A tryptophan lies among leucines, isoleucines and alanines on a helical face of the target, a Bacillaceae protein known as group-specific protein. Acidic side chains, basic side chains and loops surround this patch. The binder was a helical miniprotein of 68 residues.

Target sequence: MLNSLPKEVKISVTRSISSAFEKYMESIQWDEQTYAIDQFLAYWRTYAEENASWFRQLDDEIKRDPRFHEELAEKINDVIEKILNEPPTEQEIRTLNELIGRLGVDDIDYTCKMEAKYHIRRLTEQETGRRSQNGKQ

Starting binder sequence: NEEEELKEMLKAAEKMMKKFKEKEEEIKELNEEGEISGAEARRLLRAVKRAALRIYLFKMYIVDELSQ

The predicted pose of the binder on its target:
């Protein structure tokens, strides 16, 4: 079912999962003990309905087929696993360590590129805010 | 009938979801007690959530069918 769809549709499915996962994990500040599968899946479905043309174009008969859901579950798991197993680059590690040092924050427990990039964005925004507040002197 | 079968499948899915949630709480408790490290807890929680995801998506399907 899912595996027989056009390549462009399969790419769009993968993109919807990775985008929704990134947004969801950001919304819970990468606190994996807060992560709830039902909350992620509800978010991803809403994301796909609003942002992914493949979901709106997919035949209702296919969406109701249990084989499609089984393949989709495996696809979601595979995309998330790939994200969680991709290490940050040496430059990303260096950048994050430099930010931690400059801001004097506690060391951060991260395991993958997406998580590291989230913290780089977060700490960069925190540093920019500090400069704005301190610029009077 | 078909509606009754879907409701039985929903009950089964919810029972399995409860067991996965209990496993997650066990892992968190072991970490809080110092029996396993934070890194080990993250690894185990990820494995449990991967295994559980099929059940959660299946429940989503059942709920959709019941609302037809």
């Amino acid at each position: 079912m899912l595996n027989s769809l056009p390549k462009e549709v399969k790419i769009s499915v993968t993109r919807s999962i990775s985008s929704a996962f990134e947004k969801y994990m950001e919304s819970i500040q990468w606190d994996e003990q807060t992560y709830a599968i039902d909350q992620f899946l509800a978010y991803w479905r809403t994301y796909a309905e609003e942002n992914a043309s493949w979901f709106r174009q997919l035949d209702d008969e296919i969406k109701r087929d249990p084989r499609f859901h089984e393949e989709l579950a495996e696809k979601i798991n595979d995309v998330i696993e790939k994200i969680l197993n991709e290490p940050p680059t040496e430059q990303e590690i260096r950048t994050l360590n430099e930010l931690i040092g400059r801001l004097g924050v506690d060391d951060i427990d991260y395991t993958c590129k997406m998580e590291a990039k989230y913290h780089i964005r977060r700490l960069t925004e925190q540093e920019t805010g500090r400069r704005s507040q301190n610029g009077k002197q | 009938n078909e509606e009754e079968e879907l409701k039985e499948m929903l009950k089964a899915a919810e029972k399995m979801m409860k067991k996965f949630k209990e496993k997650e709480e066990e892992i968190k408790e072991l970490n809080e007690e110092g029996e396993i490290s934070g890194a080990e807890a993250r690894r185990l929680l990820r494995a449990v959530k991967r295994a559980a995801l099929r059940i959660y998506l299946f429940k989503m399907y059942i709920v959709d069918e019941l609302s037809q």

Every structure, and every judgment that binding rose, fell or held steady, came from computation rather than measurement. All substitutions were in the binder, and each candidate was built from the best design so far.

## Candidate 1

Per the model, binding after K28M, R42T and L53I moved downward. In the binder's first helix, Met28 still lay against target Gln33 but lacked the lysine's hydrogen bond to its backbone. In the second, Thr42 gave up the arginine's salt bridges to target Glu32, Asp109 and Glu115, while Ile53 traded target Ala73 for Leu41. Any of these could have contributed, and the starting design was kept.

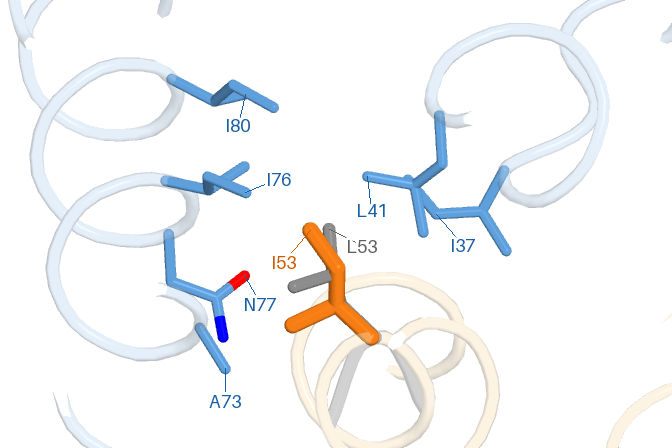
L53I is shown near target Ile37, Leu41, Ala73, Ile76 and Asn77, with the old side chain gray, the new one orange and target residues blue. Here and below, any dashes link polar atoms that lie close in one sampled model; the discussion ignores those that don't recur across predictions.

## Candidate 2

With L45I, R46K, L57H and E65P, the predicted verdict was severe impairment. No reliable binding arrangement emerged. Binder Leu57 had rested against target Leu41, Leu72 and Ala73, nonpolar surroundings that may have suited histidine poorly. Proline could also have disturbed the end of the second helix.

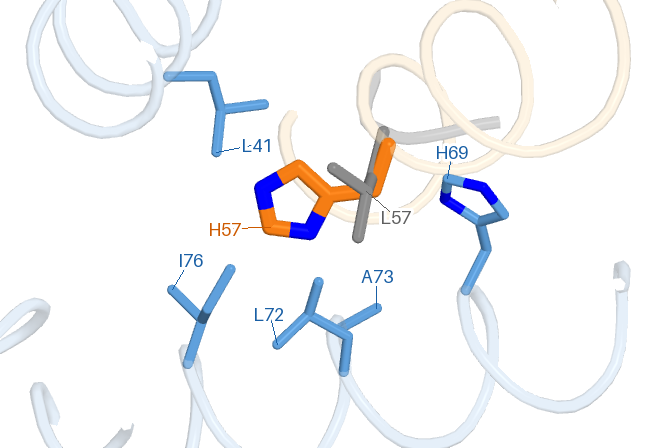
L57H is overlaid on the earlier pose, near target Leu41, Leu72 and Ala73.

## Candidate 3

Against the best design so far, K28R, M60P and E65M were predicted to give a far poorer binder. It docked differently, with Pro60 losing the methionine's contacts with target Leu41 and Arg45. Binder Met65 met target Asp38 and Leu41 instead of Arg64, and Arg28 only grazed target Gln33. Proline lacks the backbone hydrogen that a helix needs, making it a plausible cause.

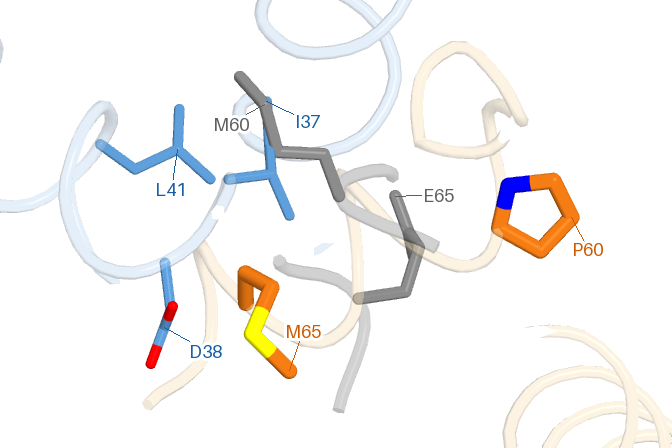
E65M and M60P are shown near target Ile37, Asp38 and Leu41, with the old binder overlaid on the new pose.

## Candidate 4

The effect of R42Q, A52V and M60F was a sharp fall in predicted affinity. The binder could not be placed with confidence. Glutamine removed a positive charge facing target Glu32, Asp109 and Glu115, valine added bulk near target Ile37, and a rigid ring replaced the flexible methionine beside target Leu41 and Arg45. Their effects could not be separated.

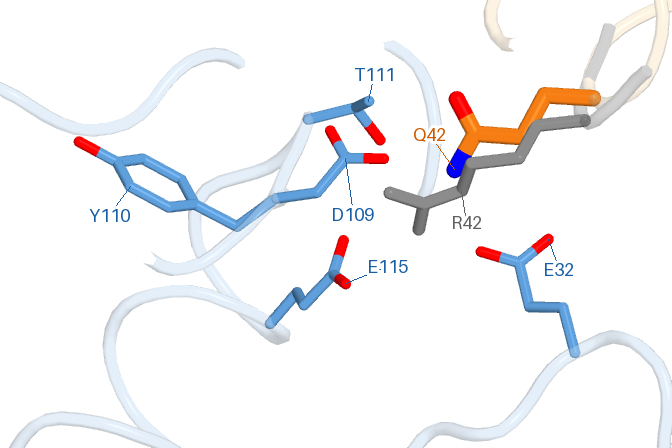
R42Q is overlaid on the earlier pose, near target Glu32, Asp109 and Glu115.

## Candidate 5

Modelled binding after K15E, L53T, Y61F and E65L moved neither up nor down appreciably. Binder Thr53 hydrogen-bonded to target Asn77 while touching Leu41, Ala73 and Ile76. Binder Phe61 lost the tyrosine's hydrogen bond to the backbone of target Arg64, and Leu65 lost the salt bridge to that residue. Binder position 15 made no lasting contact in either form. Gains and losses may have balanced, and nothing was carried forward.

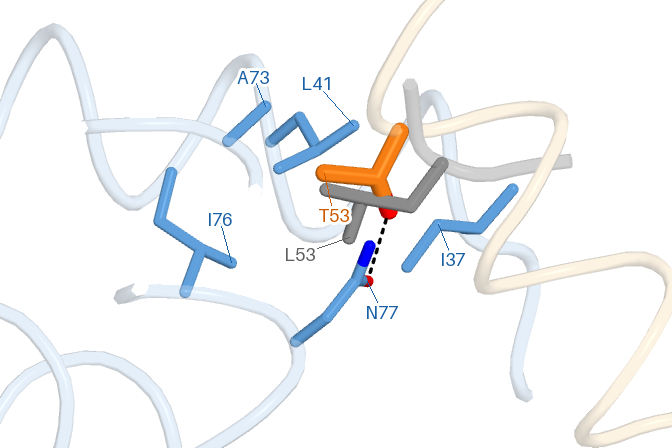
L53T is shown with target Ile37, Leu41, Ala73, Ile76 and Asn77.

## Candidate 6

For K28R, R46Y and L57A, the computed verdict was heavy impairment. The binder shifted, and its short Ala57 lost target Leu41 and Leu72, scarcely reaching Ala73. Binder Tyr46 lay against target Met25, Glu32 and Leu84 but gave up the arginine's salt bridge and hydrogen bond. Binder Arg28 gained a bridge to target Glu32, which apparently could not offset these losses.

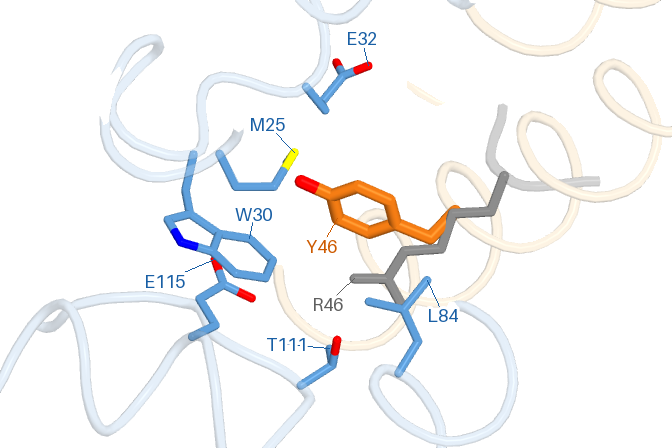
R46Y is shown near target Met25, Glu32, Leu84 and Thr111.

## Candidate 7

R42L, Y56F and L57V were predicted to leave the binder essentially unchanged. Binder Phe56 kept the tyrosine's contacts with target Ile37 and Asp38, and Val57 retained target Leu41 and Ala73, exchanging Leu72 for His69. Binder Leu42 could form no salt bridges, suggesting that the arginine's were dispensable in this setting. The starting design remained in place.

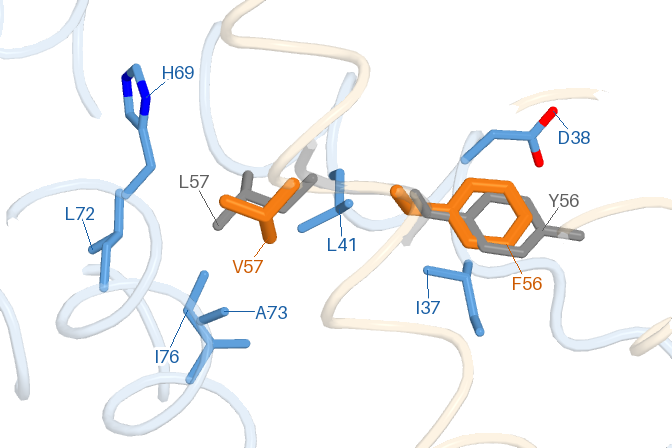
L57V and Y56F are shown near target Ile37, Asp38, Leu41, His69 and Ala73.

## Candidate 8

Together, G38K, K49N, R50K and F58D raised predicted affinity. Binder Lys38 formed a salt bridge with target Asp109, where glycine had made no lasting contact. Binder Asn49 stayed against target Tyr35 and Ile37, while Lys50 kept target Asn77 and Glu81 but lost Asp78. Binder Asp58 brushed target His69. The new bridge was a plausible contributor, though it was not tested alone. All four substitutions were carried forward.

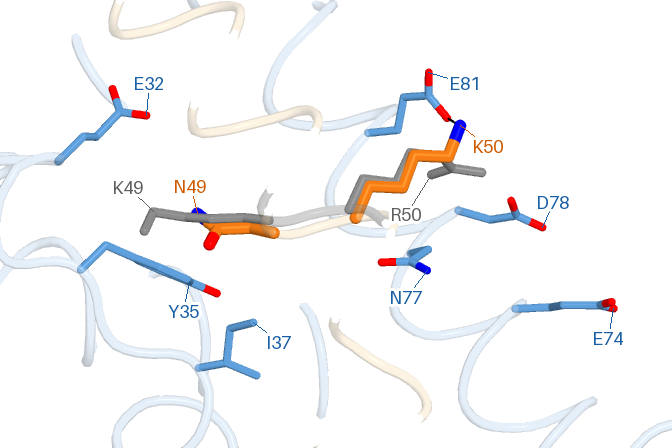
R50K and K49N are shown near target Tyr35, Ile37, Asn77, Asp78 and Glu81.

## Candidate 9

Per the model, binding after L53N, M60D and E65Y dropped steeply. No dependable complex was found. Binder Leu53 had covered target Ala73, Ile76 and Asn77, and Met60 had lain along target Arg45. Asparagine and aspartate are costly to strip of water and favor helices less, which may explain the decline.

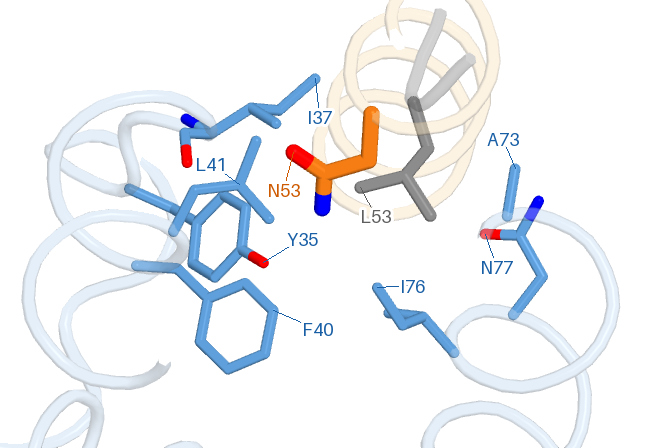
L53N is overlaid on the earlier pose, near target Leu41, Ala73, Ile76 and Asn77.

## Candidate 10

When L53A, R54F and L57Q were introduced, the prediction was major impairment. The pose shifted, and binder Ala53 made only glancing contacts. Binder Gln57 hydrogen-bonded to target His69 but left Leu41 and Leu72, while Phe54 lost the arginine's hydrogen bond to the backbone of target Pro66. Thinner nonpolar coverage at the center of the site probably mattered.

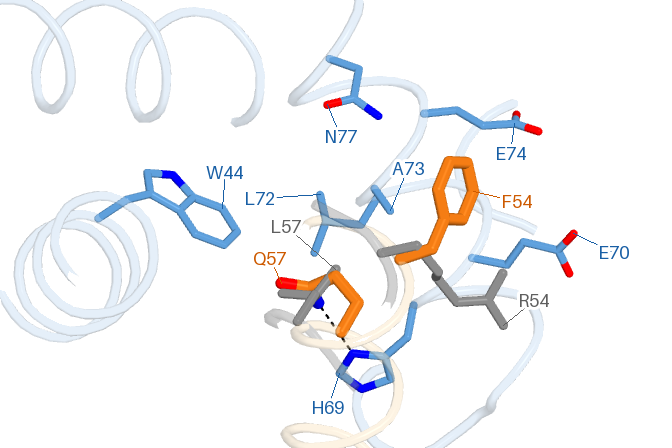
L57Q and R54F are shown near target His69, Glu70, Leu72, Ala73 and Glu74.

## Candidate 11

Against the best design so far, R42D, N49E and L57Y were expected to produce a much weaker binder. Its placement on the target was left uncertain. Aspartate put a negative charge where binder Arg42 had faced acidic side chains, and glutamate added another near target Tyr35 and Ile37. Tyrosine may also have been too large for the space by target Leu41, Leu72 and Ala73.

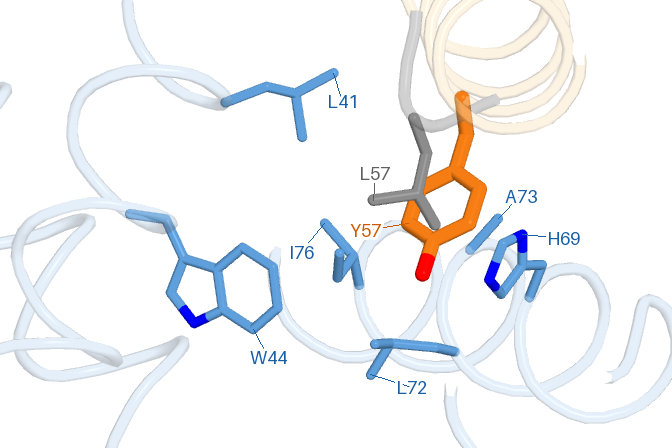
L57Y is overlaid on the earlier pose, near target Leu41, Trp44, Leu72 and Ala73.

## Candidate 12

The effect of L53T, Y61F and E65L was a rise in predicted affinity. Binder Thr53 kept the leucine's contacts, added target Leu41 and hydrogen-bonded to target Asn77, as suits a side chain with both a methyl and a hydroxyl. Where the tyrosine had touched only target His69, binder Phe61 also nestled against target Leu58, Lys63, Phe68 and Leu72. Binder Leu65 settled on target Asp60, Lys63 and Arg64.

All three were carried forward. They had made little difference in candidate 5, so their value apparently depended on the substitutions from candidate 8, the absence of K15E, or both.

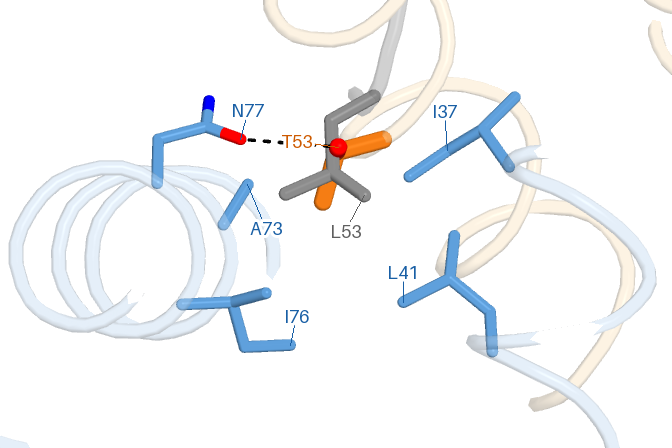
L53T is shown among target Ile37, Leu41, Ala73, Ile76 and Asn77.

## Candidate 13

Modelled binding after N49R, T53L and F61Y moved downward. Binder Leu53 lost the hydrogen bond to target Asn77, and Tyr61 withdrew from target Leu58, Phe68 and Leu72, perhaps because its hydroxyl resisted burial. Binder Arg49 gained hydrogen bonds to the backbone of target Glu32 and Tyr35, seemingly without compensating. This supported the threonine and phenylalanine but isolated neither.

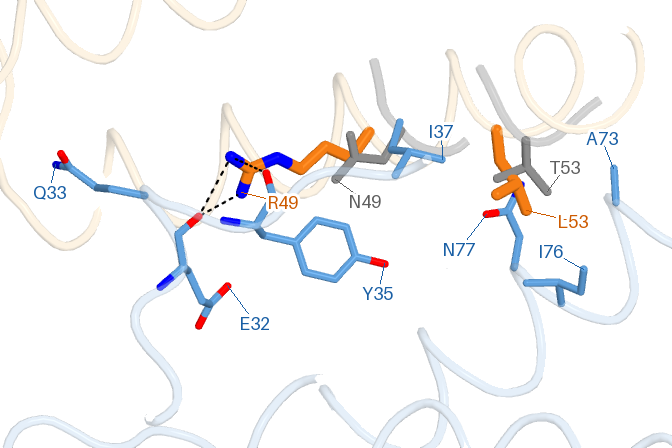
T53L and N49R are shown near target Glu32, Tyr35, Ile37, Ile76 and Asn77.

## Candidate 14

For K28I, K38E and Y56K, the computed verdict was severe impairment. Binder Ile28 lost the hydrogen bonds to the backbone of target Gln33 and Tyr35, and Glu38 lost the bridge to target Asp109. Binder Lys56 paired with target Asp38 but gave up target Ala42, while binder Lys21 lost its own bridge to that aspartate. The new charge pair therefore seemed only to replace an old one.

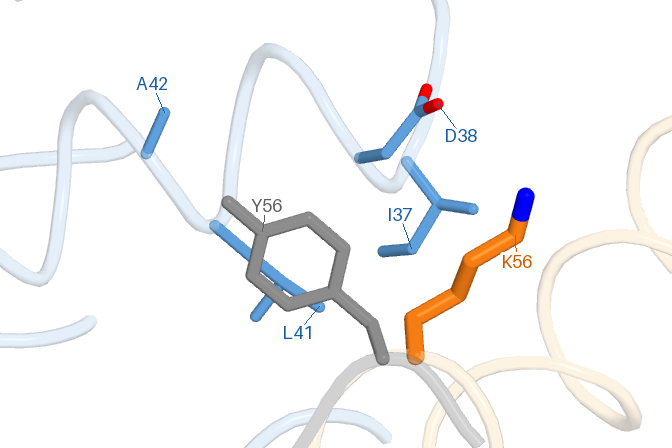
Y56K is shown with target Ile37, Asp38, Leu41 and Ala42.

## Candidate 15

E2M, E32H, N49E and M60Q were predicted to leave a poorer binder. Binder Gln60 kept target Arg45 but lost the methionine's contacts with target Trp44 and Phe55, aromatic partners that probably preferred a nonpolar chain. Binder Met2 forfeited a salt bridge to target Arg64, His32 only skimmed target Gln33, and Glu49 lay against target Tyr35 and Ile37.

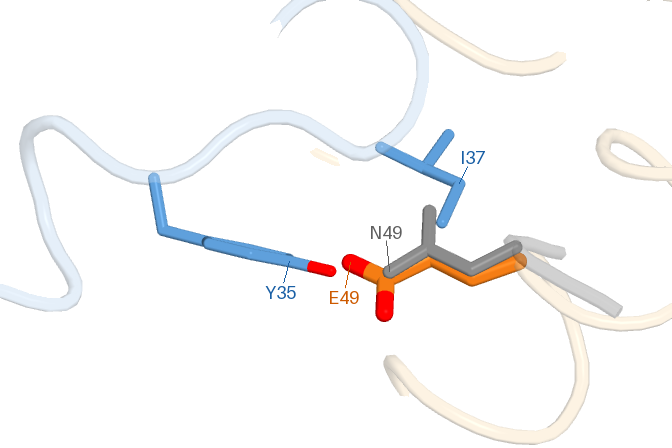
N49E is shown beside target Tyr35 and Ile37.

## Candidate 16

Together, K21Y, E24Q, E32D and K50E lowered predicted affinity. Binder Glu50 still touched target Asn77 but now faced target Glu81 with a like charge, and Tyr21 lost the bridge to target Asp38. Binder Gln24 removed a like charge near that aspartate but lost a hydrogen bond to the backbone of target Ile37. Binder Asp32 hardly reached target Gln33. Poorer charge matching was a likely explanation.

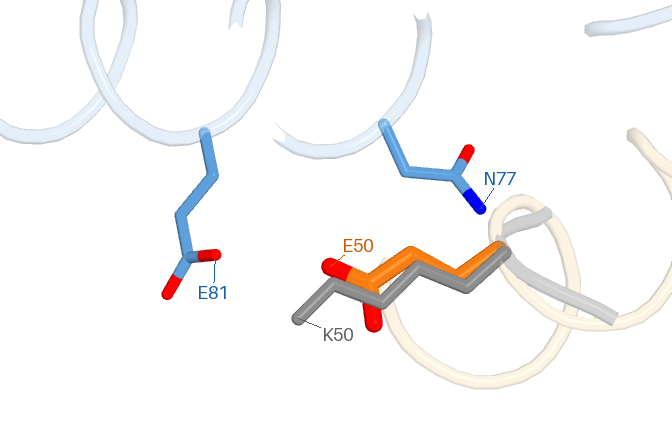
K50E is shown beside target Asn77 and Glu81.

## What the predictions favored

Candidate 12 was the best design overall, combining G38K, K49N, R50K, L53T, F58D, Y61F and E65L. It was predicted to bind far better than the starting design, with a confidently modelled interface.

Final binder sequence: NEEEELKEMLKAAEKMMKKFKEKEEEIKELNEEGEISKAEARRLLRAVNKAATRIYLDKMFIVDLLSQ

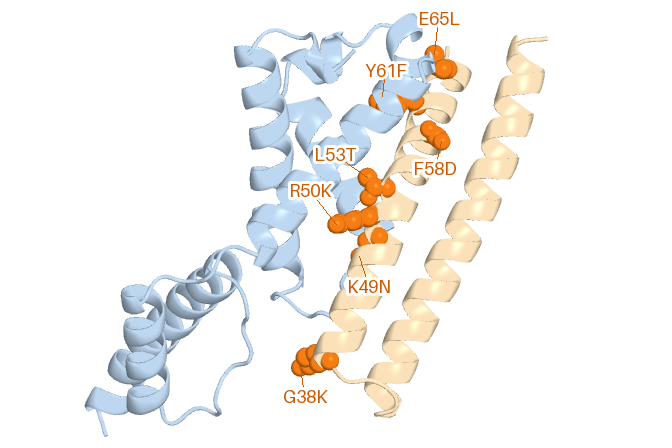
The final complex is shown with the target pale blue, the binder pale orange and the side chains that differ from the start as orange spheres.

Because substitutions came in groups, the preferences at individual positions remained inferences. The predictions favored a largely nonpolar stripe on the binder's second helix: threonine at 53 beside target Ile76 and Asn77, an aromatic ring at 56 over target Leu41, and leucine at 57 and methionine at 60 against target Trp44. Valine was tolerated at 57 in the starting design. Phenylalanine at 61, against target Leu58, Phe68 and Leu72, and leucine at 65 extended the stripe.

Around it, they favored binder lysines at 21, 38 and 50 facing target Asp38, Asp109 and Glu81, and at 28 reaching the backbone of the target's Gln33 loop. Acidic binder residues at 2 and 64 met the target's basic edge. The predictions weighed against proline in the second helix, alanine or asparagine at 53, alanine or polar side chains at 57, polar side chains at 60, and negative charges at 38, 42 or 50, which faced the target's own acidic residues.